# Shaping a minibinder against ribonuclease VapC

The starting design was a helical minibinder of 77 residues, set against a largely helical surface of ribonuclease VapC from Niveispirillum. All structures and effects described here are a model's predictions, plausible but untested.

Target sequence: MIVLDTNVLSALMAAKRNPGIVAWADRFRVEDFWTTTINIFELRHGIERVKDAVRRADLDAMYKRVIPAMIGDRLLLVDEVSAHASAVLKARREKDGIVQEIRDTLIAGICVVHGATLATRNVRHFADAGVQLVDPWDEAANT

Starting binder: MARDDDRNIFDVLMRVLAFFFPSVAEEYLDAILEYLERRGGGEEARRLRRRFRRAYRRGRAEADERARRLRRRRRRR

This is the structural model for those sequences.
Amino acid sequence: MIVLDTNVLSALMAAKRNPGIVAWADRFRVEDFWTTTINIFELRHGIERVKDAVRRADLDAMYKRVIPAMIGDRLLLVDEVSAHASAVLKARREKDGIVQEIRDTLIAGICVVHGATLATRNVRHFADAGVQLVDPWDEAANT
Amino acid sequence: MARDDDRNIFDVLMRVLAFFFPSVAEEYLDAILEYLERRGGGEEARRLRRRFRRAYRRGRAEADERARRLRRRRRRR
């Protein structure tokens, strides 16, 4: 189970600019790829904020075809168990003087509960969160 | 050994793009092949081109079949 962070999802939708990420992703079957509803929120929010109406429509069309094909129903929710794990993580990191954005904390909690590896460019944001991490850009550089 | 290459992310992505955005599928292939060639991956690039052709043909065939179904529905109305 590999959970794709928002920056990885965006890169797969923009594969012309991110050929190394597609090459990395090709090591896996489609069934290995998951994401969270928080990542969907971030991806949709990013699309809705695009000021150029033509570019926004192109991104919307791409999202509607690519994301269901790659992810399907493999969406993880902020359920009670994940919310609890996220709250424990947040309190621990605050005690250590670490400030983490709430969306990243929720994603980390979801990954911990499911024993998932998080694929993200922002590995430093999740350091010491108890989440297995892979940076697809670093993996692509090493192949 | 039987493998389901159609289940890899590249194969899924290219088939979907060939269905809805065939020129984008071709541009993505060109970018990925260039990336692999720059890294000395000539044999990997050749295998990827073969997989692309399969995925692209499947996506185009599915698009043509859908277009035929839609034309039949319009005639019945």
């Amino acid at each position: 189970m590999i959970v794709l962070d928002t920056n990885v999802l965006s890169a797969l939708m923009a594969a012309k600019r991110n050929p190394g990420i597609v090459a990395w992703a090709d090591r896996f079957r489609v069934e290995d790829f998951w994401t969270t509803t928080i990542n969907i929120f971030e991806l949709r929010h990013g699309i809705e904020r695009v000021k150029d109406a033509v570019r926004r429509a192109d991104l919307d069309a791409m999202y509607k075809r690519v994301i269901p094909a790659m992810i399907g129903d493999r969406l993880l929710l902020v359920d009670e168990v994940s919310a609890h794990a996220s709250a424990v993580l947040k309190a621990r990191r605050e005690k250590d003087g670490i400030v983490q954005e709430i969306r990243d904390t929720l994603i980390a909690g979801i990954c911990v509960v499911h024993g998932a590896t998080l694929a993200t460019r922002n590995v430093r944001h999740f350091a010491d969160a108890g989440v297995q991490l892979v940076d697809p850009w670093d993996e692509a550089a090493n192949t | 050994m039987a493998r389901d290459d159609d289940r890899n992310i590249f194969d899924v992505l290219m088939r979907v793009l060939a269905f809805f955005f065939p020129s984008v599928a071709e541009e993505y292939l060109d970018a990925i092949l260039e990336y692999l060639e720059r890294r000395g991956g000539g044999e990997e690039a050749r295998r990827l081109r073969r997989r692309f052709r399969r995925a692209y043909r499947r996506g185009r065939a599915e698009a043509d079949e859908r277009a035929r179904r839609l034309r039949r529905r319009r005639r019945r109305r």

The binder's first helix laid I9, V12, L13, V16, L17 and F20 along a mostly nonpolar stretch of the target that included V22, A25, V30, F33, M62, V66 and M70. Its second helix brought Y28, A31, I32 and Y35 against the target segment from M13 to A23. Salt bridges joined binder R7, E27 and R51 to target E31, K16 and D26, respectively.

Each candidate carried mutations in the binder and was compared with the baseline, the best design up to that point.

## 1. R7N/R51F

R7N/R51F was predicted to be very damaging. In the binder's opening loop, N7 kept a backbone hydrogen bond with target V30 but lost the salt bridge to E31. On the third helix, F51 gave up the bridge to target D26. Although binder R3 took up D26 instead, the two original charge pairs may have been hard to spare together.

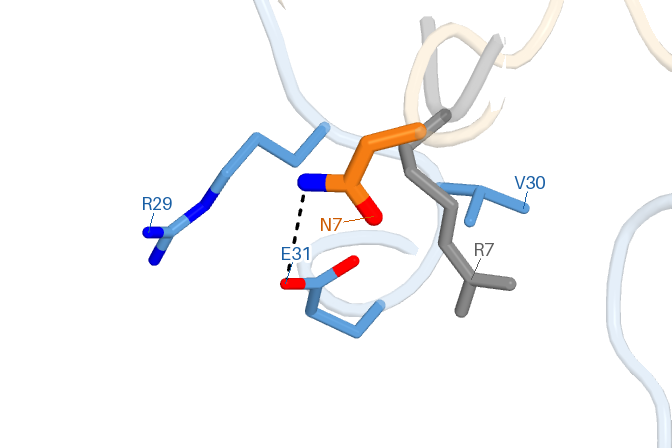
R7N beside target R29, V30 and E31, with the old side chain in gray, the new in orange and target residues in blue. Here and below, any dashes link polar atoms that lie close in one sampled model; the description keeps to bonds found in a majority of the models.

## 2. A31R/Y35F

A31R/Y35F was expected to give a weaker binder. R31 lay against target K16 as alanine had, but brought a like charge with it. Lacking tyrosine's hydroxyl, F35 lost the hydrogen bond to the target's A140 backbone, along with contact with A23. Either change could have contributed.

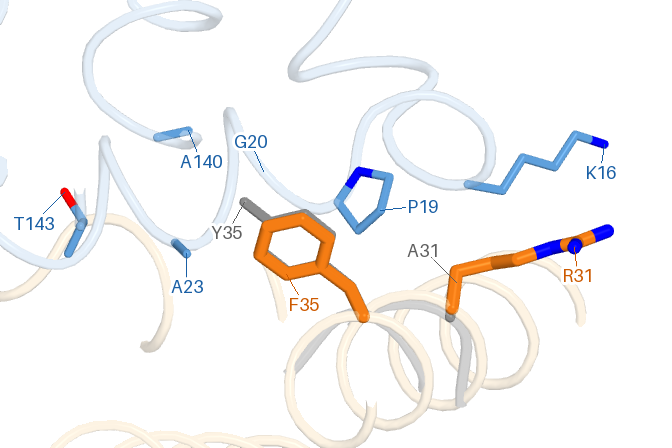
A31R and Y35F with target K16, P19, G20, A23 and A140.

## 3. F20E/R39Y

The F20E/R39Y candidate was also expected to bind more weakly. E20 added a salt bridge to target R65, while Y39 lost arginine's hydrogen bonds to the target backbone at A140, A141 and T143. The new charge pair apparently did not make up for what was removed.

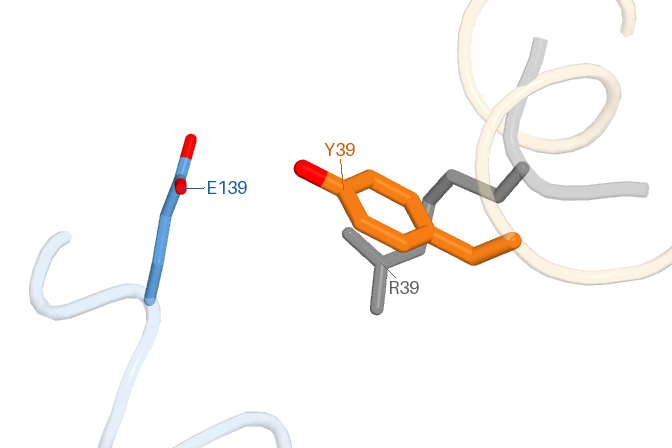
R39Y near target E139, with the old binder laid onto the new pose.

## 4. L17K/Y28L

L17K/Y28L was predicted to be severely damaging, and the model could not place the binder reliably. Binder L17 had rested on target M62, a nonpolar setting that would ill suit lysine. Leucine at 28 could not reproduce tyrosine's hydrogen bonds to the target's M13 and A15 backbone. Without a dependable structure, both explanations remained conjecture.

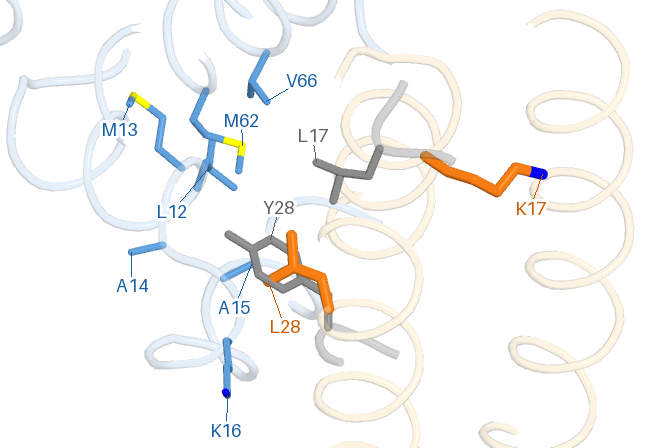
L17K and Y28L laid onto the earlier design's pose, with target M13, A15, K16 and M62.

## 5. D4W/I9Y

A weaker binder was expected from D4W/I9Y. W4 lost the backbone hydrogen bond to target R29 and found no lasting replacement. Y9 left target V30 but reached L12 and V22. Its broader contact may have come at the price of placing a hydroxyl in a nonpolar pocket.

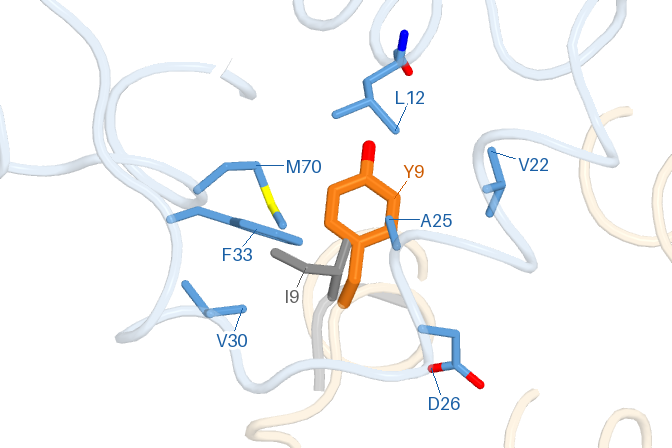
I9Y among target L12, V22, A25, V30, F33 and M70.

## 6. D4Y/A31I

D4Y/A31I was predicted to be damaging. Y4 only grazed target V30 and no longer bonded to R29, while I31 shifted from target K16 to P19. Both positions had now been enlarged in two weaker candidates, but neither had been changed alone.

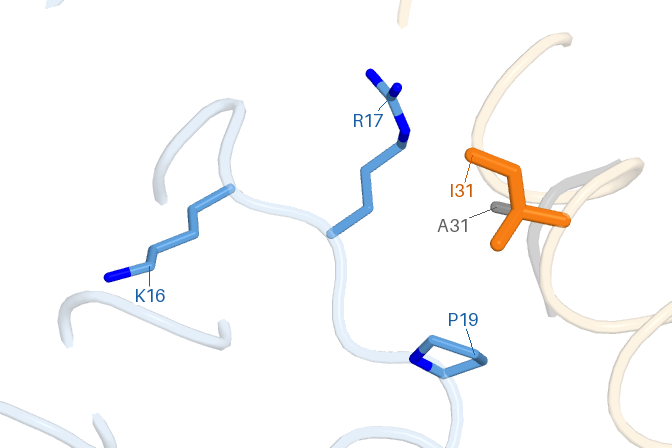
A31I with target K16, R17 and P19.

## 7. I9F/Y35Q

I9F/Y35Q was predicted to be tolerated, leaving the baseline in place. F9 exchanged target V30 for L12 and kept A25, F33 and M70, suggesting that the pocket had room for a ring. Q35 made less extensive contact than tyrosine but hydrogen-bonded to the target's G20 backbone.

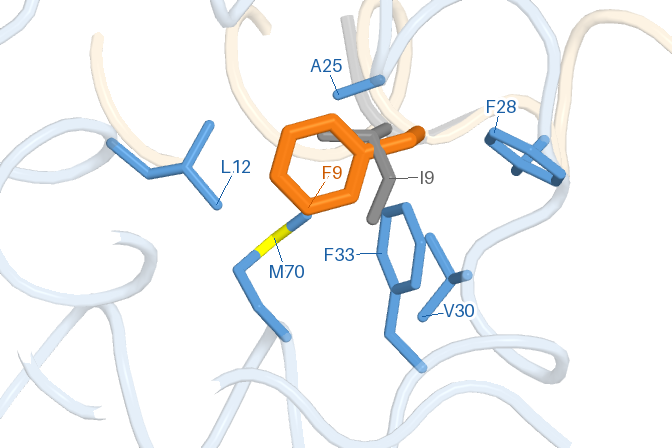
I9F with target L12, A25, F28, V30, F33 and M70.

## 8. I32M/L48A

I32M/L48A left predicted binding about the same and was not kept. The longer M32 retained target P19 and V22 and extended to A23. On the third helix, L48 had only brushed target D26, so alanine gave up little direct contact.

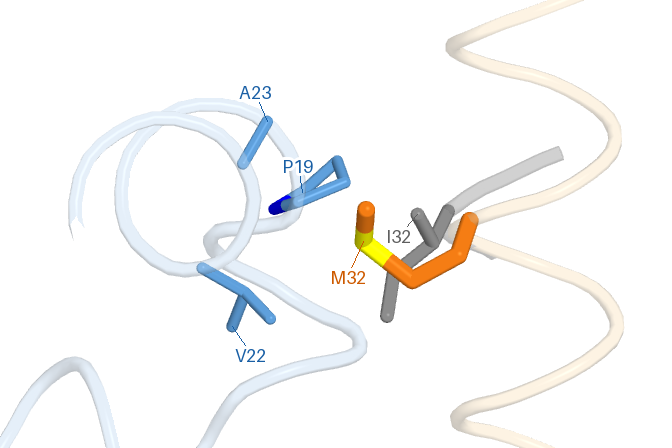
I32M against target P19, V22 and A23.

## 9. I9L/Y28F

Neither stronger nor weaker binding was expected from I9L/Y28F. L9 traded target V30 for L12. F28 lost tyrosine's hydrogen bonds and lay against target A15 and V22. Those bonds thus appeared dispensable here, which pointed tentatively to L17K as the problem in candidate 4.

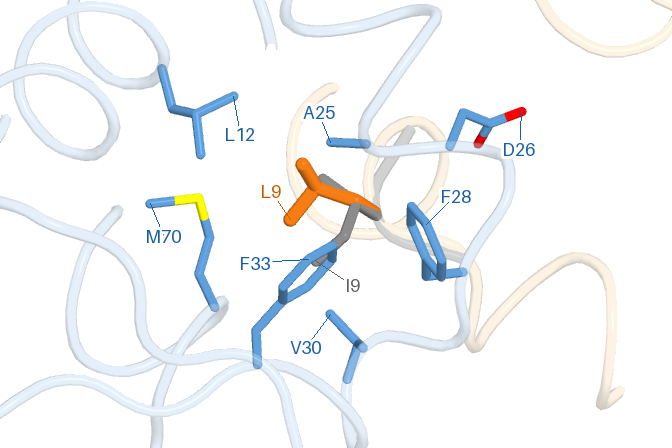
I9L with target L12, A25, V30, F33 and M70.

## 10. R7W/Y28I

R7W/Y28I was likewise predicted to be tolerated, without displacing the baseline. W7 kept the backbone bond with target V30, losing both the attraction to E31 and the repulsion from R29, which may have offset each other. I28 preserved contact with target A15 and K16 without hydrogen bonds.

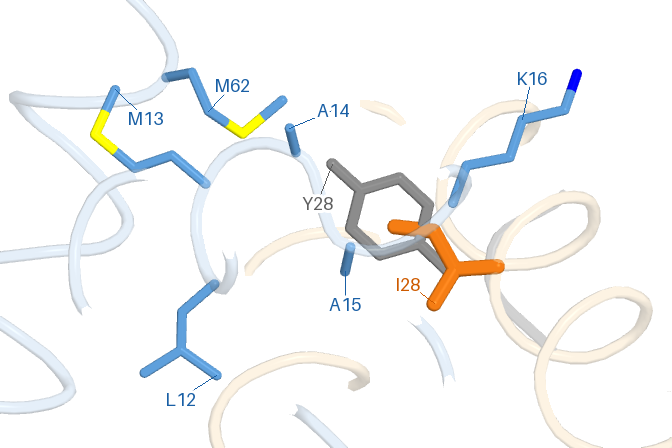
Y28I beside target M13, A15 and K16.

## 11. R7W/A31W

R7W/A31W was expected to be a much weaker binder. W7 again held the target's V30 backbone, while W31 spread across target K16, P19 and V22. Binder I32, Y35 and R39 lost contacts with target V22, G20 and A140, respectively. Since R7W had been tolerated in candidate 10, the likelier cause was tryptophan at 31 crowding the second helix.

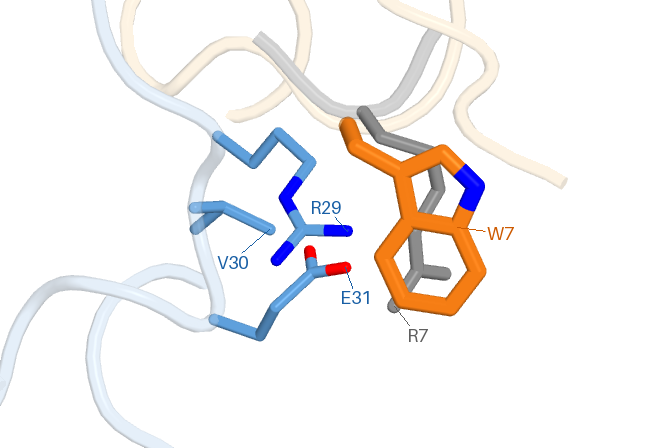
R7W beside target R29, V30 and E31.

## 12. I9M/I32M

I9M/I32M was predicted to be advantageous and became the baseline. M9 reached target L12 in place of V30 while retaining A25, F33 and M70. M32 added target A23, and binder L13 gained M70.

I32M had brought no gain alongside L48A, so M9 may have mattered, alone or with M32. Phenylalanine and leucine at 9 had touched the same target residues, so any advantage perhaps lay in how methionine's flexible chain fitted among them.

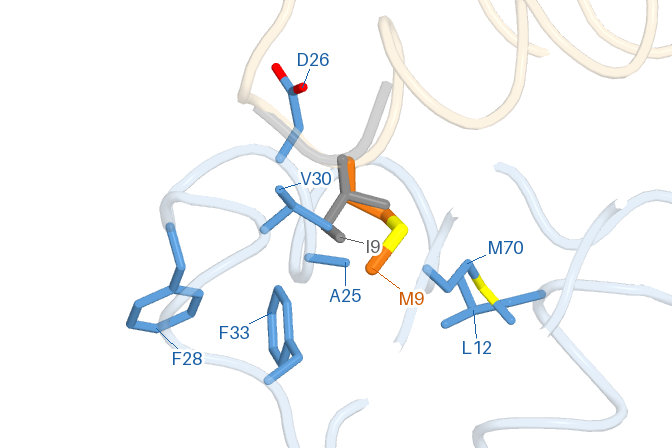
I9M among target L12, A25, V30, F33 and M70.

## 13. R39Y/F52I

R39Y/F52I was predicted to be tolerated but was not adopted. Y39 rested on target T143 without arginine's hydrogen bonds, and I52 lost a marginal contact with target D26. This cast some suspicion on F20E in candidate 3, although the baseline had since changed.

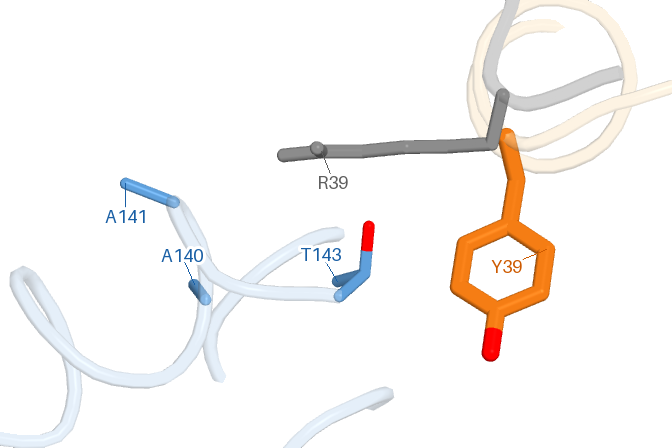
R39Y near target A140, A141 and T143.

## 14. D11S/G41L

D11S/G41L was expected to be a stronger binder, and both mutations were carried forward. On the first helix, S11 removed a negative charge close to target D26, and the backbone of binder M9 gained a hydrogen bond to that aspartate. Relief of repulsion was a plausible explanation. Loop position 41 made no stable target contact before or after, so contacts could not account for any contribution from leucine.

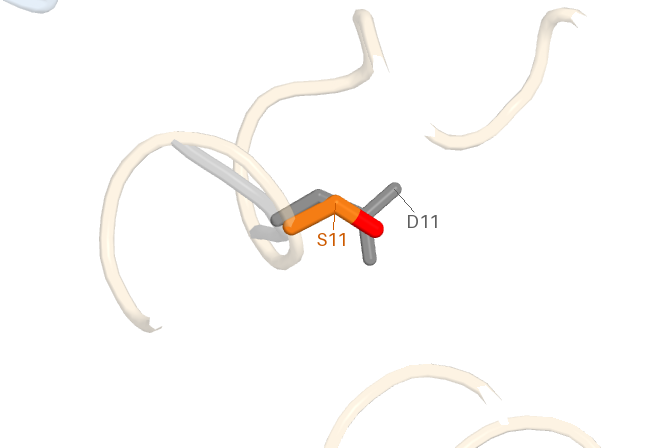
D11S, with no target residue close enough to be drawn.

## 15. N8V/E27I

N8V/E27I was predicted to be highly damaging, with no reliable binding arrangement. Binder N8 had hydrogen-bonded to the target's D26 backbone, and binder E27 had paired with target K16. Valine and isoleucine side chains could do neither, so the design had probably lost polar anchors on both helices' sides of the interface.

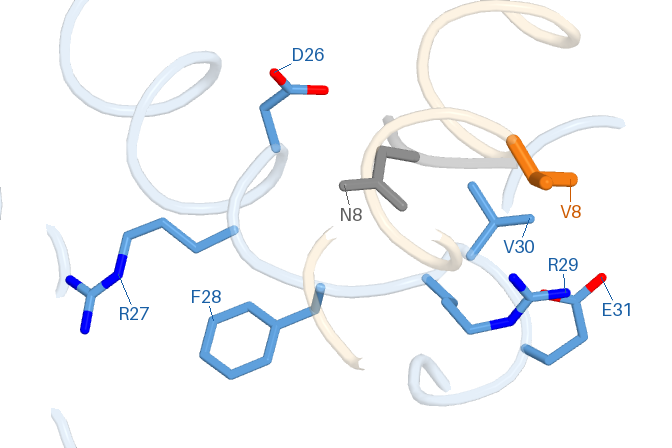
N8V laid onto the earlier design's pose, beside target D26 through E31.

## 16. S23E/Y35W

For S23E/Y35W, predicted binding was essentially unchanged, and the baseline stood. Position 23 stayed clear of the target. W35 kept target P19, G20 and A23 and added T143, but the extra contact brought no evident benefit.

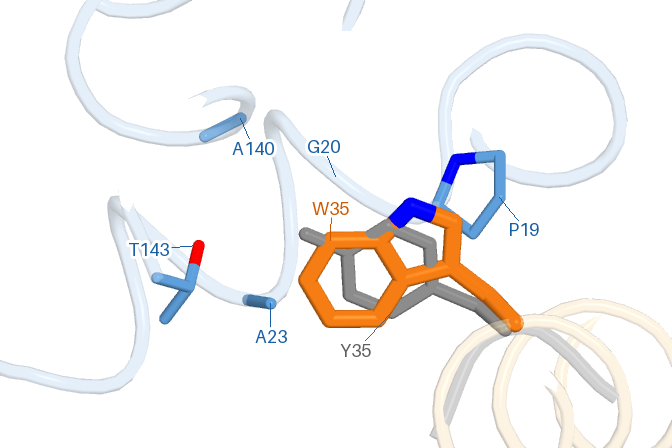
Y35W with target P19, G20, A23 and T143.

## 17. L13F/F20L

A far weaker binder was expected from L13F/F20L. F13 moved from target M70 to L12 and V66, and L20 added target A61 and M62 to its contact with R65. Meanwhile, binder N8 and M9 lost their hydrogen bonds to target D26. The altered packing may have shifted the first helix, though neither mutation could be singled out.

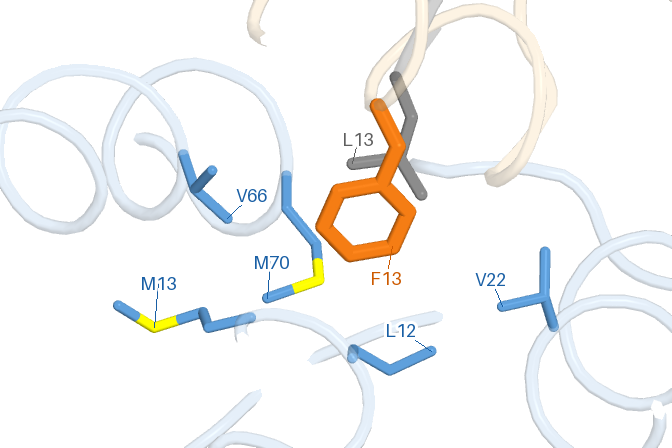
L13F among target L12, M13, V22, V66 and M70.

## The final design

The best design was candidate 14, carrying I9M/D11S/I32M/G41L. It was expected to be a much stronger binder than the starting design, and its interface was modelled with confidence.

Final binder: MARDDDRNMFSVLMRVLAFFFPSVAEEYLDAMLEYLERRGLGEEARRLRRRFRRAYRRGRAEADERARRLRRRRRRR

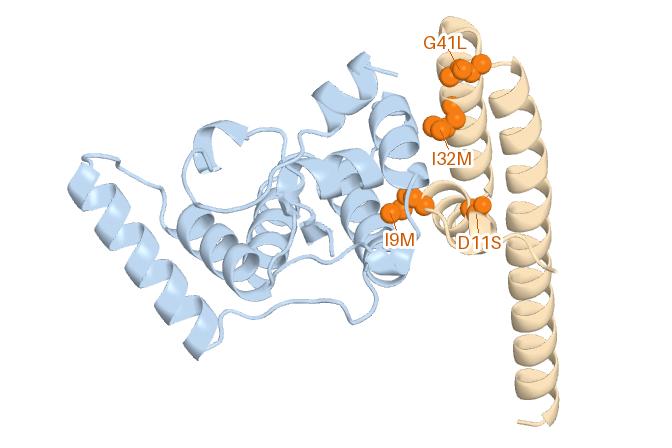
The final complex, with the target in pale blue, the binder in pale orange and side chains that differ from the start as orange spheres.

## What the target wanted from a binder

The predictions favored a nonpolar face on the first helix. Methionine at binder position 9 filled the pocket lined by target L12, A25, V30, F33 and M70, supported by binder V12, L13, V16, L17, F20 and F21. On the second helix, they favored a small residue at 31 and methionine at 32, against target P19, V22 and A23. Binder positions 28, 35 and 39 were more forgiving, each accepting a substitution in at least one pairing.

Around target D26, the best design offered binder N8, backbone hydrogen bonds, positive R51 and neutral S11. It also kept the salt bridges from binder D4, R7 and E27 to target R29, E31 and K16.

The predictions argued against bulk at binder position 31, aromatic rings at 4, lysine at 17, replacing F20, and removing polar anchors in pairs. Because every candidate combined two mutations, these cautions were inferences rather than isolated effects.